# Reading a minibinder interface against a YpoC-like protein

A phenylalanine sits on a helix of the target, its oily ring surrounded by arginines, a glutamate and a histidine. The target is a YpoC-like domain-containing protein from Peribacillus deserti, possibly just one domain of it, and the binder is a helical minibinder of 63 residues. Every structure here is computed, and every gain or loss reflects a prediction about the interface, not a measured affinity.

Target sequence: MTNLILTTPDILIDSIFSAEKIELSRAEISVWTKELLVHHYFPYDTCFYNGIECFTPWNHADSVIPDLISVWGSERKTLDDFFSNRQSQKALIHMKRAISLWISALFWLNGRPAGIQNWPKLVSELTLLPINAVERLSFVLERPALFHSYKQLTILFNELEKMFYKELAIKKRLS

Starting binder: MPRRRNLSRAERRQLVRELIIYRRFVRRVFGADISRSDLYEQAAEYFETRAEFDRAFDAIADE

Predicted complex (target, then binder):
Amino acid sequence: MTNLILTTPDILIDSIFSAEKIELSRAEISVWTKELLVHHYFPYDTCFYNGIECFTPWNHADSVIPDLISVWGSERKTLDDFFSNRQSQKALIHMKRAISLWISALFWLNGRPAGIQNWPKLVSELTLLPINAVERLSFVLERPALFHSYKQLTILFNELEKMFYKELAIKKRLS
Amino acid sequence: MPRRRNLSRAERRQLVRELIIYRRFVRRVFGADISRSDLYEQAAEYFETRAEFDRAFDAIADE
């Protein structure tokens, strides 16, 4: 078992999330390993766009999104602490991770790997998304250290969670 | 009874700037107006009085 050194693909390149390369455990990326979301931005999506066979969370949204929401819950506790103490610059790294989690959950809920390049178009094409999602995500991405960006992100997560469980209930009723 | 946390004058002005940015976002995206009083309620623990907030607001706001 070796590590993979992957280049961030163009579709995932953005000034907020950019790392020229990421290093992933081949064993960890081959199965659902929620801890990868703590240490990397878009690890499964990066693996996919590099043409490497890996676990595909967008094909398993029903089972992986609850774990992703749990990782968000941990980030939220840290963010609450930093923002309540007005430590917005310390919050920035955690905001970047939380935004990457929300974007991942949104695309995975729609059965697709995440994309950031030209994201207003990509997001507008999704079937399942919060109202005004493009404008709301734009506000958060433009000012990730702002307290109200954090509050908006929290609302977006709550809405996405509600959408997820509604779709899960519909799926169970039809199956 | 006033609720105040220890913030510098510069930090209070930055807080007001952030509130104005948020009000502009809410107006643009949701078509809703947040009154100065509602903004004050969000920031009340950081100002001794409403007048202190209003002075910071006037110093920052461009209408």

That ring is the target's Phe139. The binder's first helix lies along the site, with Ile21 and Phe25 against the ring, Tyr22 at the target's His148, and Glu18 in a salt bridge with the target's Arg86. Below, residues numbered above 63 always belong to the target. Each mutant is built on the baseline, the best design so far, and compared with it.

## Gln14 to Glu, Ile21 to Pro, Glu48 to Tyr

Q: What happens with Gln14 to Glu and Ile21 to Pro in the first helix, plus Glu48 to Tyr in a loop?

A: A large predicted loss, with no reliable binding position. Of these residues only Ile21 steadily touches the target, at Phe139 and Arg143. That makes proline a suspect, but this mutant cannot separate the mutations.

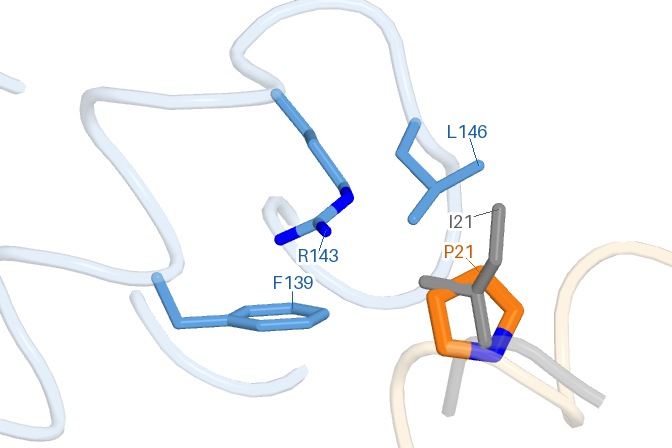
Ile21 to Pro near Phe139, Arg143 and Leu146, with the old side chain gray, the new one orange and target residues blue. Here and below, any dashes link polar atoms that lie close in one sampled model; the text counts only contacts that most of the models share.

## Tyr22 to Gln

Q: How does the first helix fare with Tyr22 to Gln?

A: The predicted loss is large. Tyr22 rests against the target's His148, whereas the mutant cannot be placed with confidence. Glutamine can form hydrogen bonds but has no aromatic face, which is probably what suits the histidine ring.

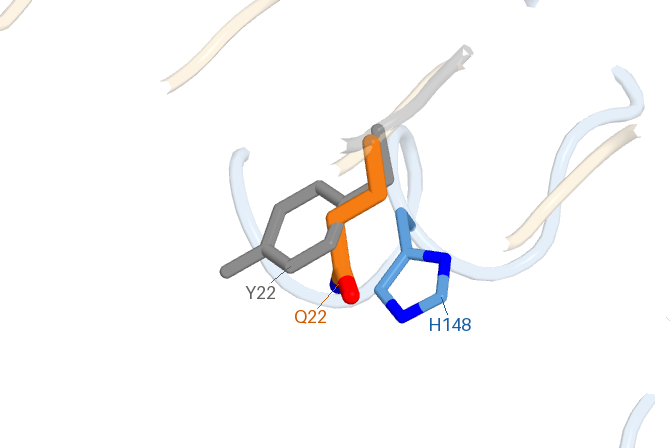
Tyr22 to Gln near His148, with the mutant laid onto the baseline's pose.

## Ile34 to Val, Glu48 to Tyr

Q: What comes of the loop mutations Ile34 to Val and Glu48 to Tyr?

A: A predicted gain, and both enter the baseline. Neither position holds a steady target contact before or after, so contacts do not explain it, and neither mutation earns the credit alone.

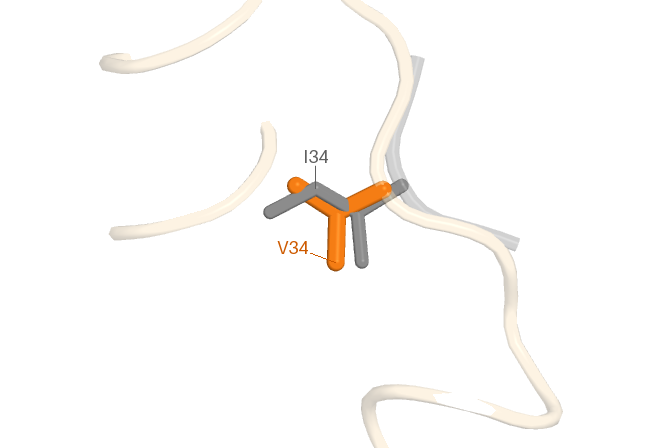
Ile34 to Val, with no target residue close enough to draw.

## Ile21 to Pro

Q: What does Ile21 to Pro do by itself?

A: It brings a large predicted loss, and the pose becomes uncertain. Isoleucine covers the target's Phe139 and meets Arg143. Proline has less reach and lacks the backbone NH that a helix uses for hydrogen bonding, so it likely harms both packing and helix shape.

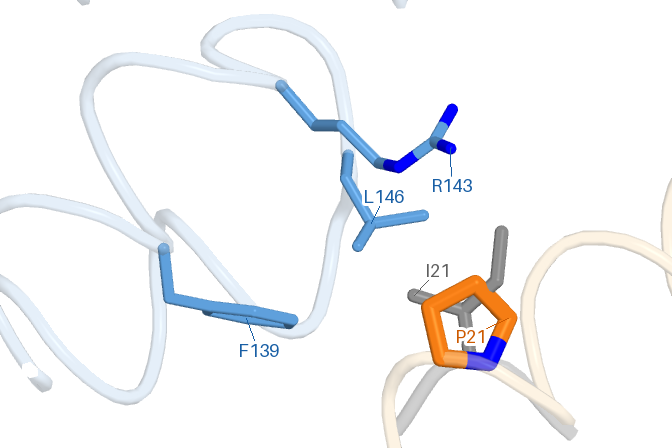
Ile21 to Pro, overlaid on the baseline's pose, near Phe139, Arg143 and Leu146.

## Val29 to Ile

Q: What follows from Val29 to Ile, late in the first helix?

A: A predicted loss. Both side chains lie against the target's Asn132 and Glu135, but the backbone hydrogen bond from Val29 to Asn132 disappears. The extra carbon may fit poorly against this polar edge.

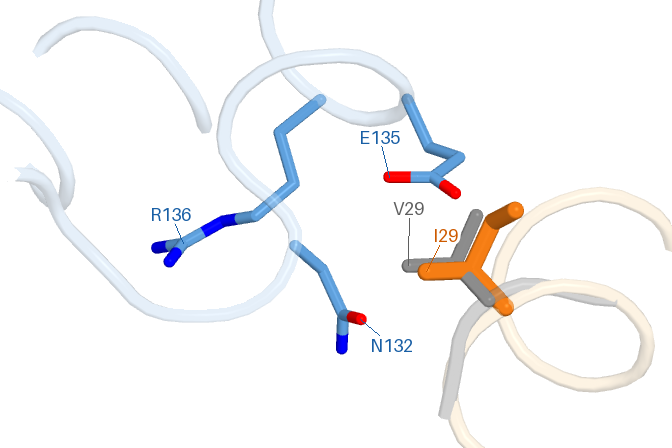
Val29 to Ile near Asn132, Glu135 and Arg136.

## Val29 to Ile, Ala61 to Lys

Q: Suppose Val29 to Ile comes with Ala61 to Lys, in the third helix?

A: Now the predicted loss is large. Ile29 keeps valine's neighbors without the backbone hydrogen bond, and Phe25 leaves the target's Gln152. Lys61 seems to deepen the loss here, although position 61 has no steady target contact either way.

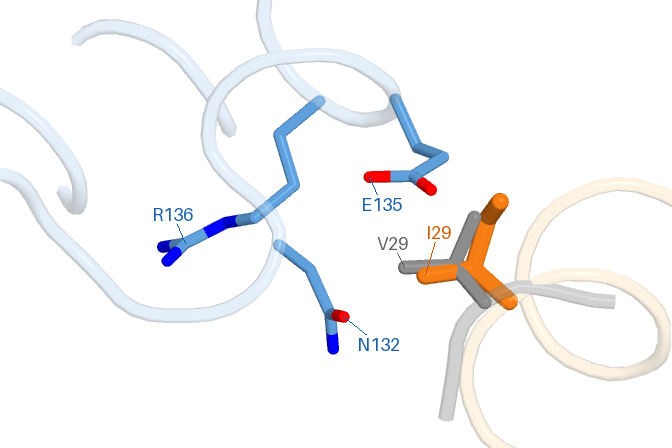
Val29 to Ile beside Asn132, Glu135 and Arg136.

## Gln14 to Glu, Ile21 to Pro, Ala51 to Ser

Q: How do Gln14 to Glu, Ile21 to Pro and the third helix's Ala51 to Ser fare together?

A: They give a large predicted loss and no dependable pose. Gln14 and Ala51 have no steady target contacts to lose, and proline at the Phe139 contact could account for the result.

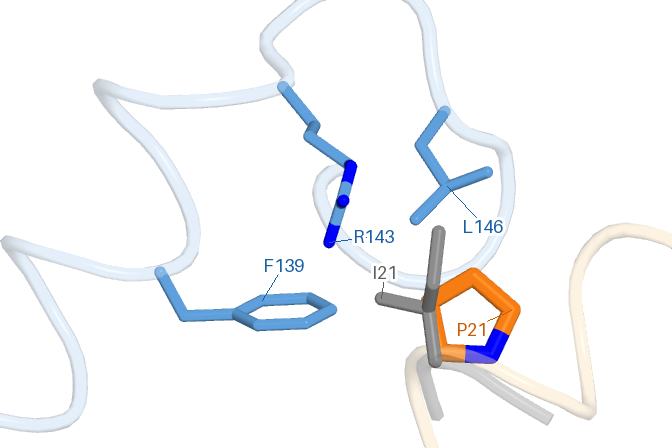
Ile21 to Pro near Phe139, Arg143 and Leu146.

## Leu15 to Asp

Q: What about Leu15 to Asp, in the first helix facing the target's Arg86?

A: The outcome is a predicted loss. Leucine's packing against Arg86 becomes a salt bridge, while Tyr46 loses Arg86 and Leu19 picks up His148. An exposed charge pair competes with water, and it may be worth less than nonpolar cover for the arginine's long stem.

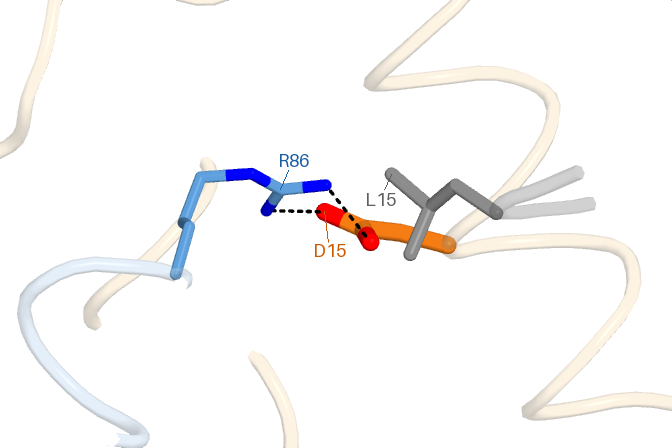
Leu15 to Asp beside Arg86.

## Ile21 to Pro, Val29 to Ile, Ala51 to Ser

Q: Where do Ile21 to Pro, Val29 to Ile and Ala51 to Ser lead?

A: To a large predicted loss, with the binder's placement unresolved. The residues facing Phe139 and Asn132 both change, and each of those mutations is unfavorable alone, so serine's effect stays hidden.

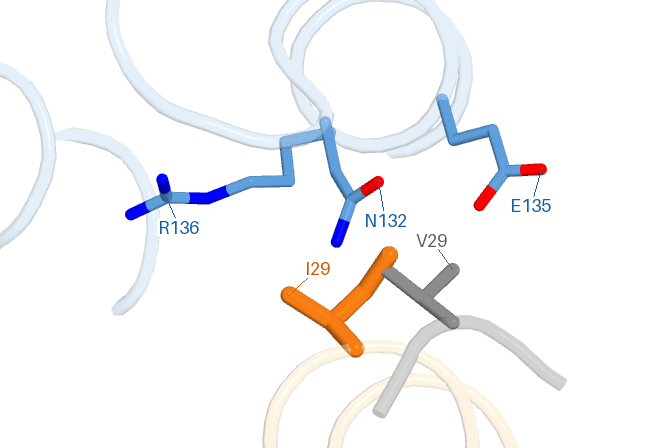
Val29 to Ile near Asn132, Glu135 and Arg136.

## Gln14 to Glu, Arg23 to Leu, Arg36 to Lys

Q: What results from Gln14 to Glu and Arg23 to Leu in the first helix, with Arg36 to Lys in the second?

A: A predicted gain, and this mutant becomes the baseline. None of these positions steadily touches the target, before or after. Elsewhere, Tyr22 reaches Phe139, Tyr46 meets Phe83, and Glu45 forms a salt bridge with Lys151, while Gln42 loses its hydrogen bond to His148. The mutations may together reseat the helices, but none is isolated.

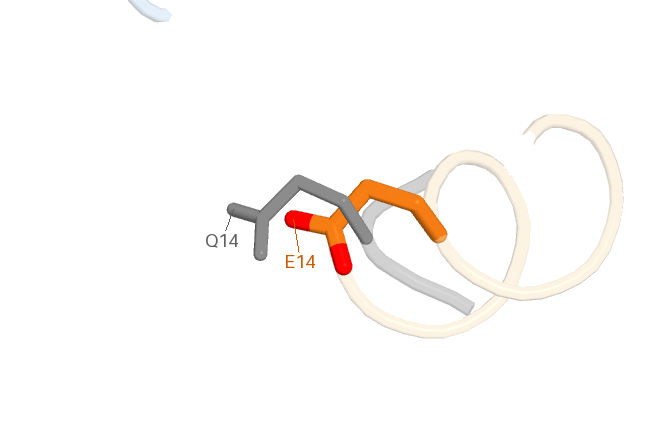
Gln14 to Glu, with no target residue near enough to show.

## Ile21 to Pro, Ala32 to Ser

Q: How does this baseline respond to Ile21 to Pro with Ala32 to Ser, in a loop?

A: With a large predicted loss and no trustworthy pose. Ala32 has no steady target partner, so removing isoleucine from Phe139 and Arg143 is the likelier cause.

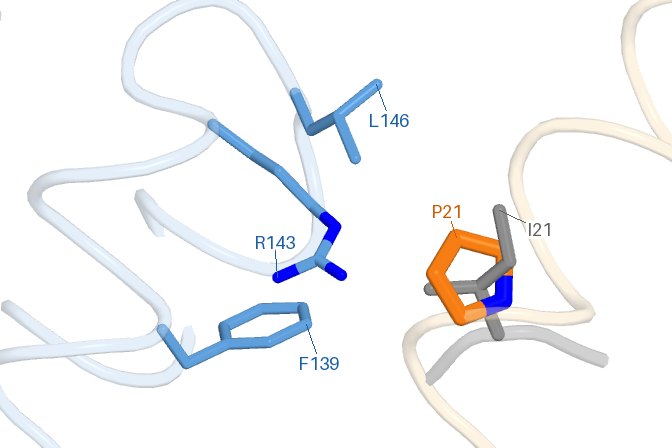
Ile21 to Pro beside Phe139, Arg143 and Leu146.

## Arg5 to Gln, Leu19 to Arg, Gln42 to Arg

Q: What is the effect of Arg5 to Gln in the opening loop, Leu19 to Arg in the first helix and Gln42 to Arg in the second?

A: A large predicted loss, with no convincing placement. In the baseline, Arg5 grazes the target's Asn85, Leu19 brushes His148 and Gln42 lies against Lys151. Arginine could crowd the site or repel that lysine, though no single mutation can be blamed.

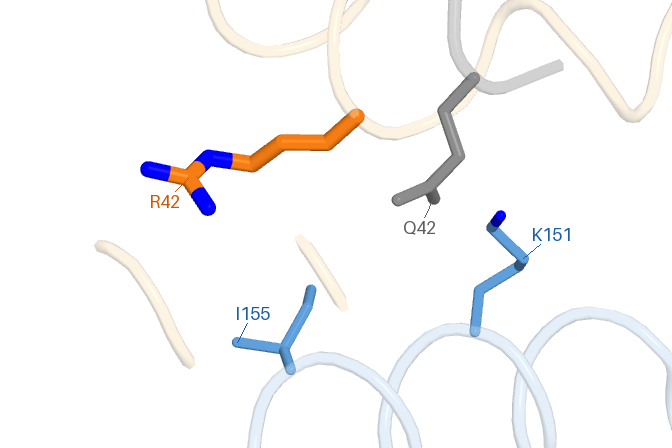
Gln42 to Arg near Lys151 and Ile155, with the mutant laid onto the baseline's pose.

## Phe47 to Gly

Q: What happens with Phe47 to Gly, in the loop after the second helix?

A: It yields a predicted gain and joins the baseline. The ring's contact with the target's Ser84 goes, and glycine makes none. Tyr46 gives up Phe83 and a hydrogen bond to Arg86 to lie against Lys151, which loses its salt bridge with Glu45. Glycine's flexible backbone may let the neighboring tyrosine settle more favorably.

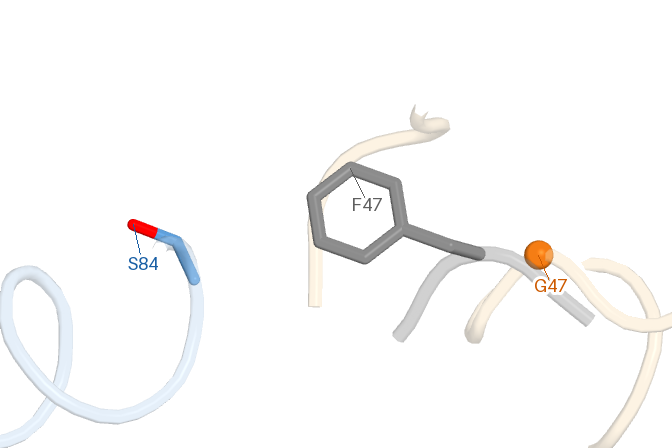
Phe47 to Gly beside Ser84.

## Ile21 to Pro, Val29 to Ile, Ala44 to Val

Q: What do Ile21 to Pro, Val29 to Ile and the second helix's Ala44 to Val produce?

A: A large predicted loss. Pro21 keeps the target's Arg143 but lets go of Phe139, and Phe25 trades Gln152 for Glu135, suggesting a shifted helix. Ile29 retains Asn132 and Glu135, and position 44 stays out of steady contact.

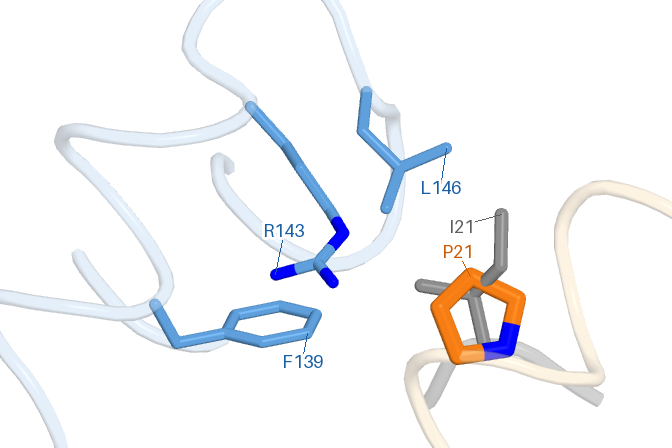
Ile21 to Pro near Phe139, Arg143 and Leu146.

## Val29 to Ile, Ala32 to Ser

Q: How does Val29 to Ile fare alongside Ala32 to Ser?

A: The pair gives a predicted loss. Position 29 still meets Asn132 and Glu135, position 32 meets nothing steadily, and Phe25 loses Gln152. This baseline already lacks the backbone hydrogen bond to Asn132, so bulk seems a better general explanation for isoleucine's cost.

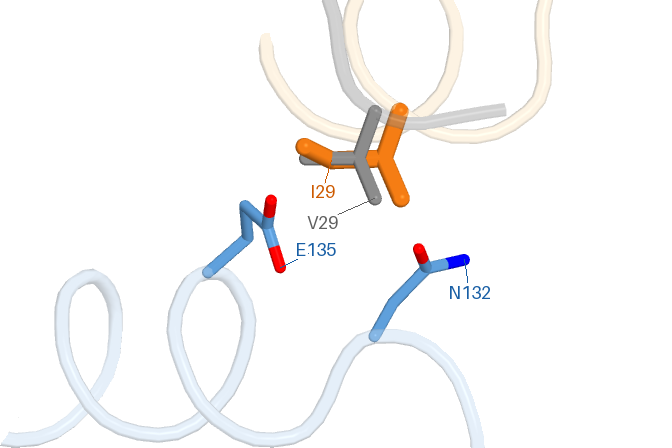
Val29 to Ile beside Asn132 and Glu135.

## Ile21 to Pro, Val29 to Ile

Q: And Ile21 to Pro with only Val29 to Ile?

A: The predicted loss is large, even without Val44. Ile29 keeps its neighbors and Phe25 adds Glu135, but Pro21 touches only Arg143. The new contact apparently cannot make up for leaving Phe139.

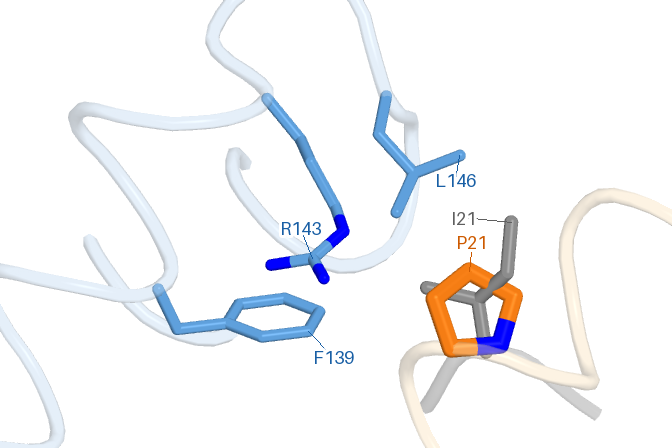
Ile21 to Pro beside Phe139, Arg143 and Leu146.

## Ile21 to Pro, Ala32 to Ser, Ala61 to Lys

Q: What emerges from Ile21 to Pro, Ala32 to Ser and Ala61 to Lys?

A: A predicted loss, though milder than for the earlier proline mutants. Pro21 again holds Arg143 without Phe139, and Phe25 moves from Gln152 to Glu135. Positions 32 and 61 have no steady target contacts, so the smaller penalty is unexplained.

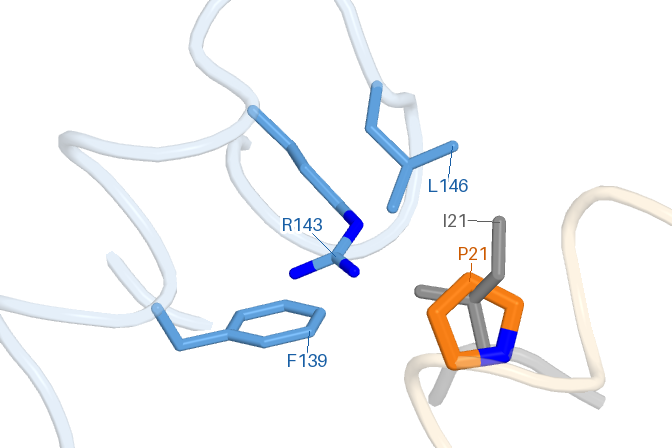
Ile21 to Pro near Phe139, Arg143 and Leu146.

## Ala32 to Ser

Q: What does Ala32 to Ser do alone?

A: The prediction is essentially unchanged, and the baseline keeps alanine. Neither small side chain steadily touches the target, though Leu15 slips off Arg86. The losses in mutants containing Ser32 therefore probably come from the accompanying mutations.

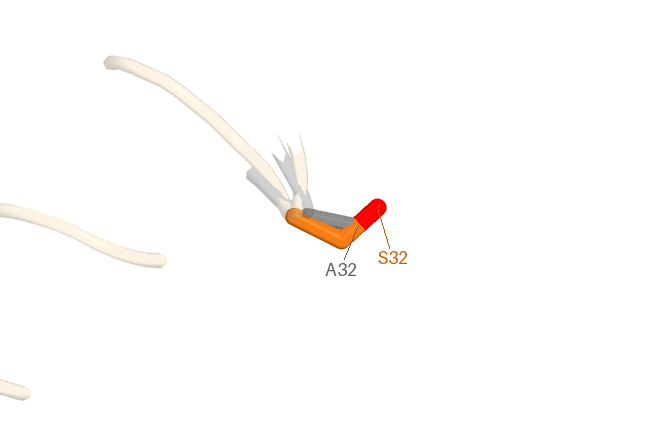
Ala32 to Ser, with no target residue close enough to draw.

## Ile21 to Pro, Arg55 to Glu

Q: What comes of Ile21 to Pro with Arg55 to Glu, in the third helix?

A: A large predicted loss, and no pose that can be trusted. Arg55 has no steady target contact, so replacing the isoleucine at Phe139 and Arg143 is the simpler explanation.

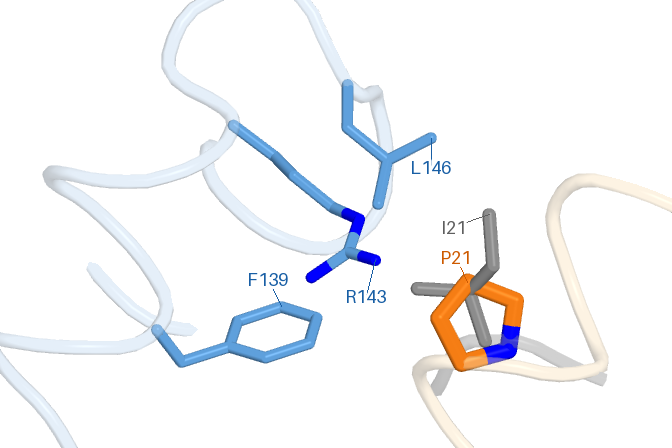
Ile21 to Pro beside Phe139, Arg143 and Leu146.

## What this target wants

The best design carries Gln14 to Glu, Arg23 to Leu, Ile34 to Val, Arg36 to Lys, Phe47 to Gly and Glu48 to Tyr. It shows a large predicted gain over the start, and its interface is modelled with confidence.

Final binder: MPRRRNLSRAERRELVRELIIYLRFVRRVFGADVSKSDLYEQAAEYGYTRAEFDRAFDAIADE

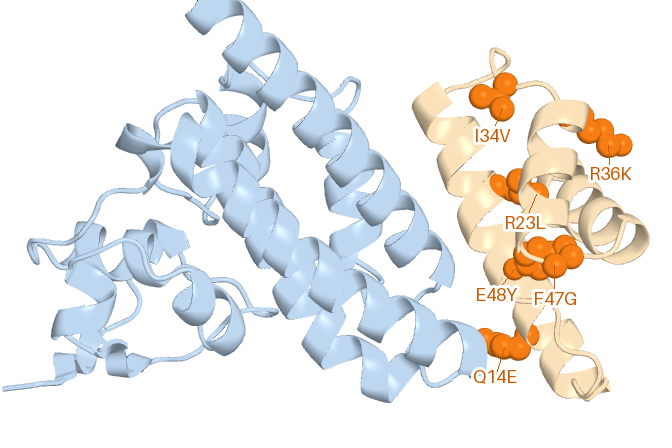
The final complex, with the target pale blue, the binder pale orange and side chains that differ from the start as orange spheres.

The predictions favor an intact first helix that surrounds the target's Phe139 with hydrophobic and aromatic side chains. The binder's Ile21 covers that ring and Arg143, Tyr22 spans it and His148, and Phe25 meets it along with Arg136 and Gln152. Toward the edges, a compact Val29 suits Asn132 and Glu135, Leu7 and Leu15 give nonpolar cover to Arg86, and Glu18 rests against Leu146.

The models also place aromatic rings just past a flexible Gly47 on one side and just before it on the other. Tyr46 lies against the target's Phe147, His148 and Lys151, while Tyr48 touches and hydrogen-bonds to His148, though neither tyrosine is tested alone.

The predictions disfavor proline at binder position 21, glutamine at 22, isoleucine at 29 and aspartate at 15, and they suggest caution with arginine at 19 and 42. Despite the site's many charges, they appear to favor well-fitted packing over added salt bridges.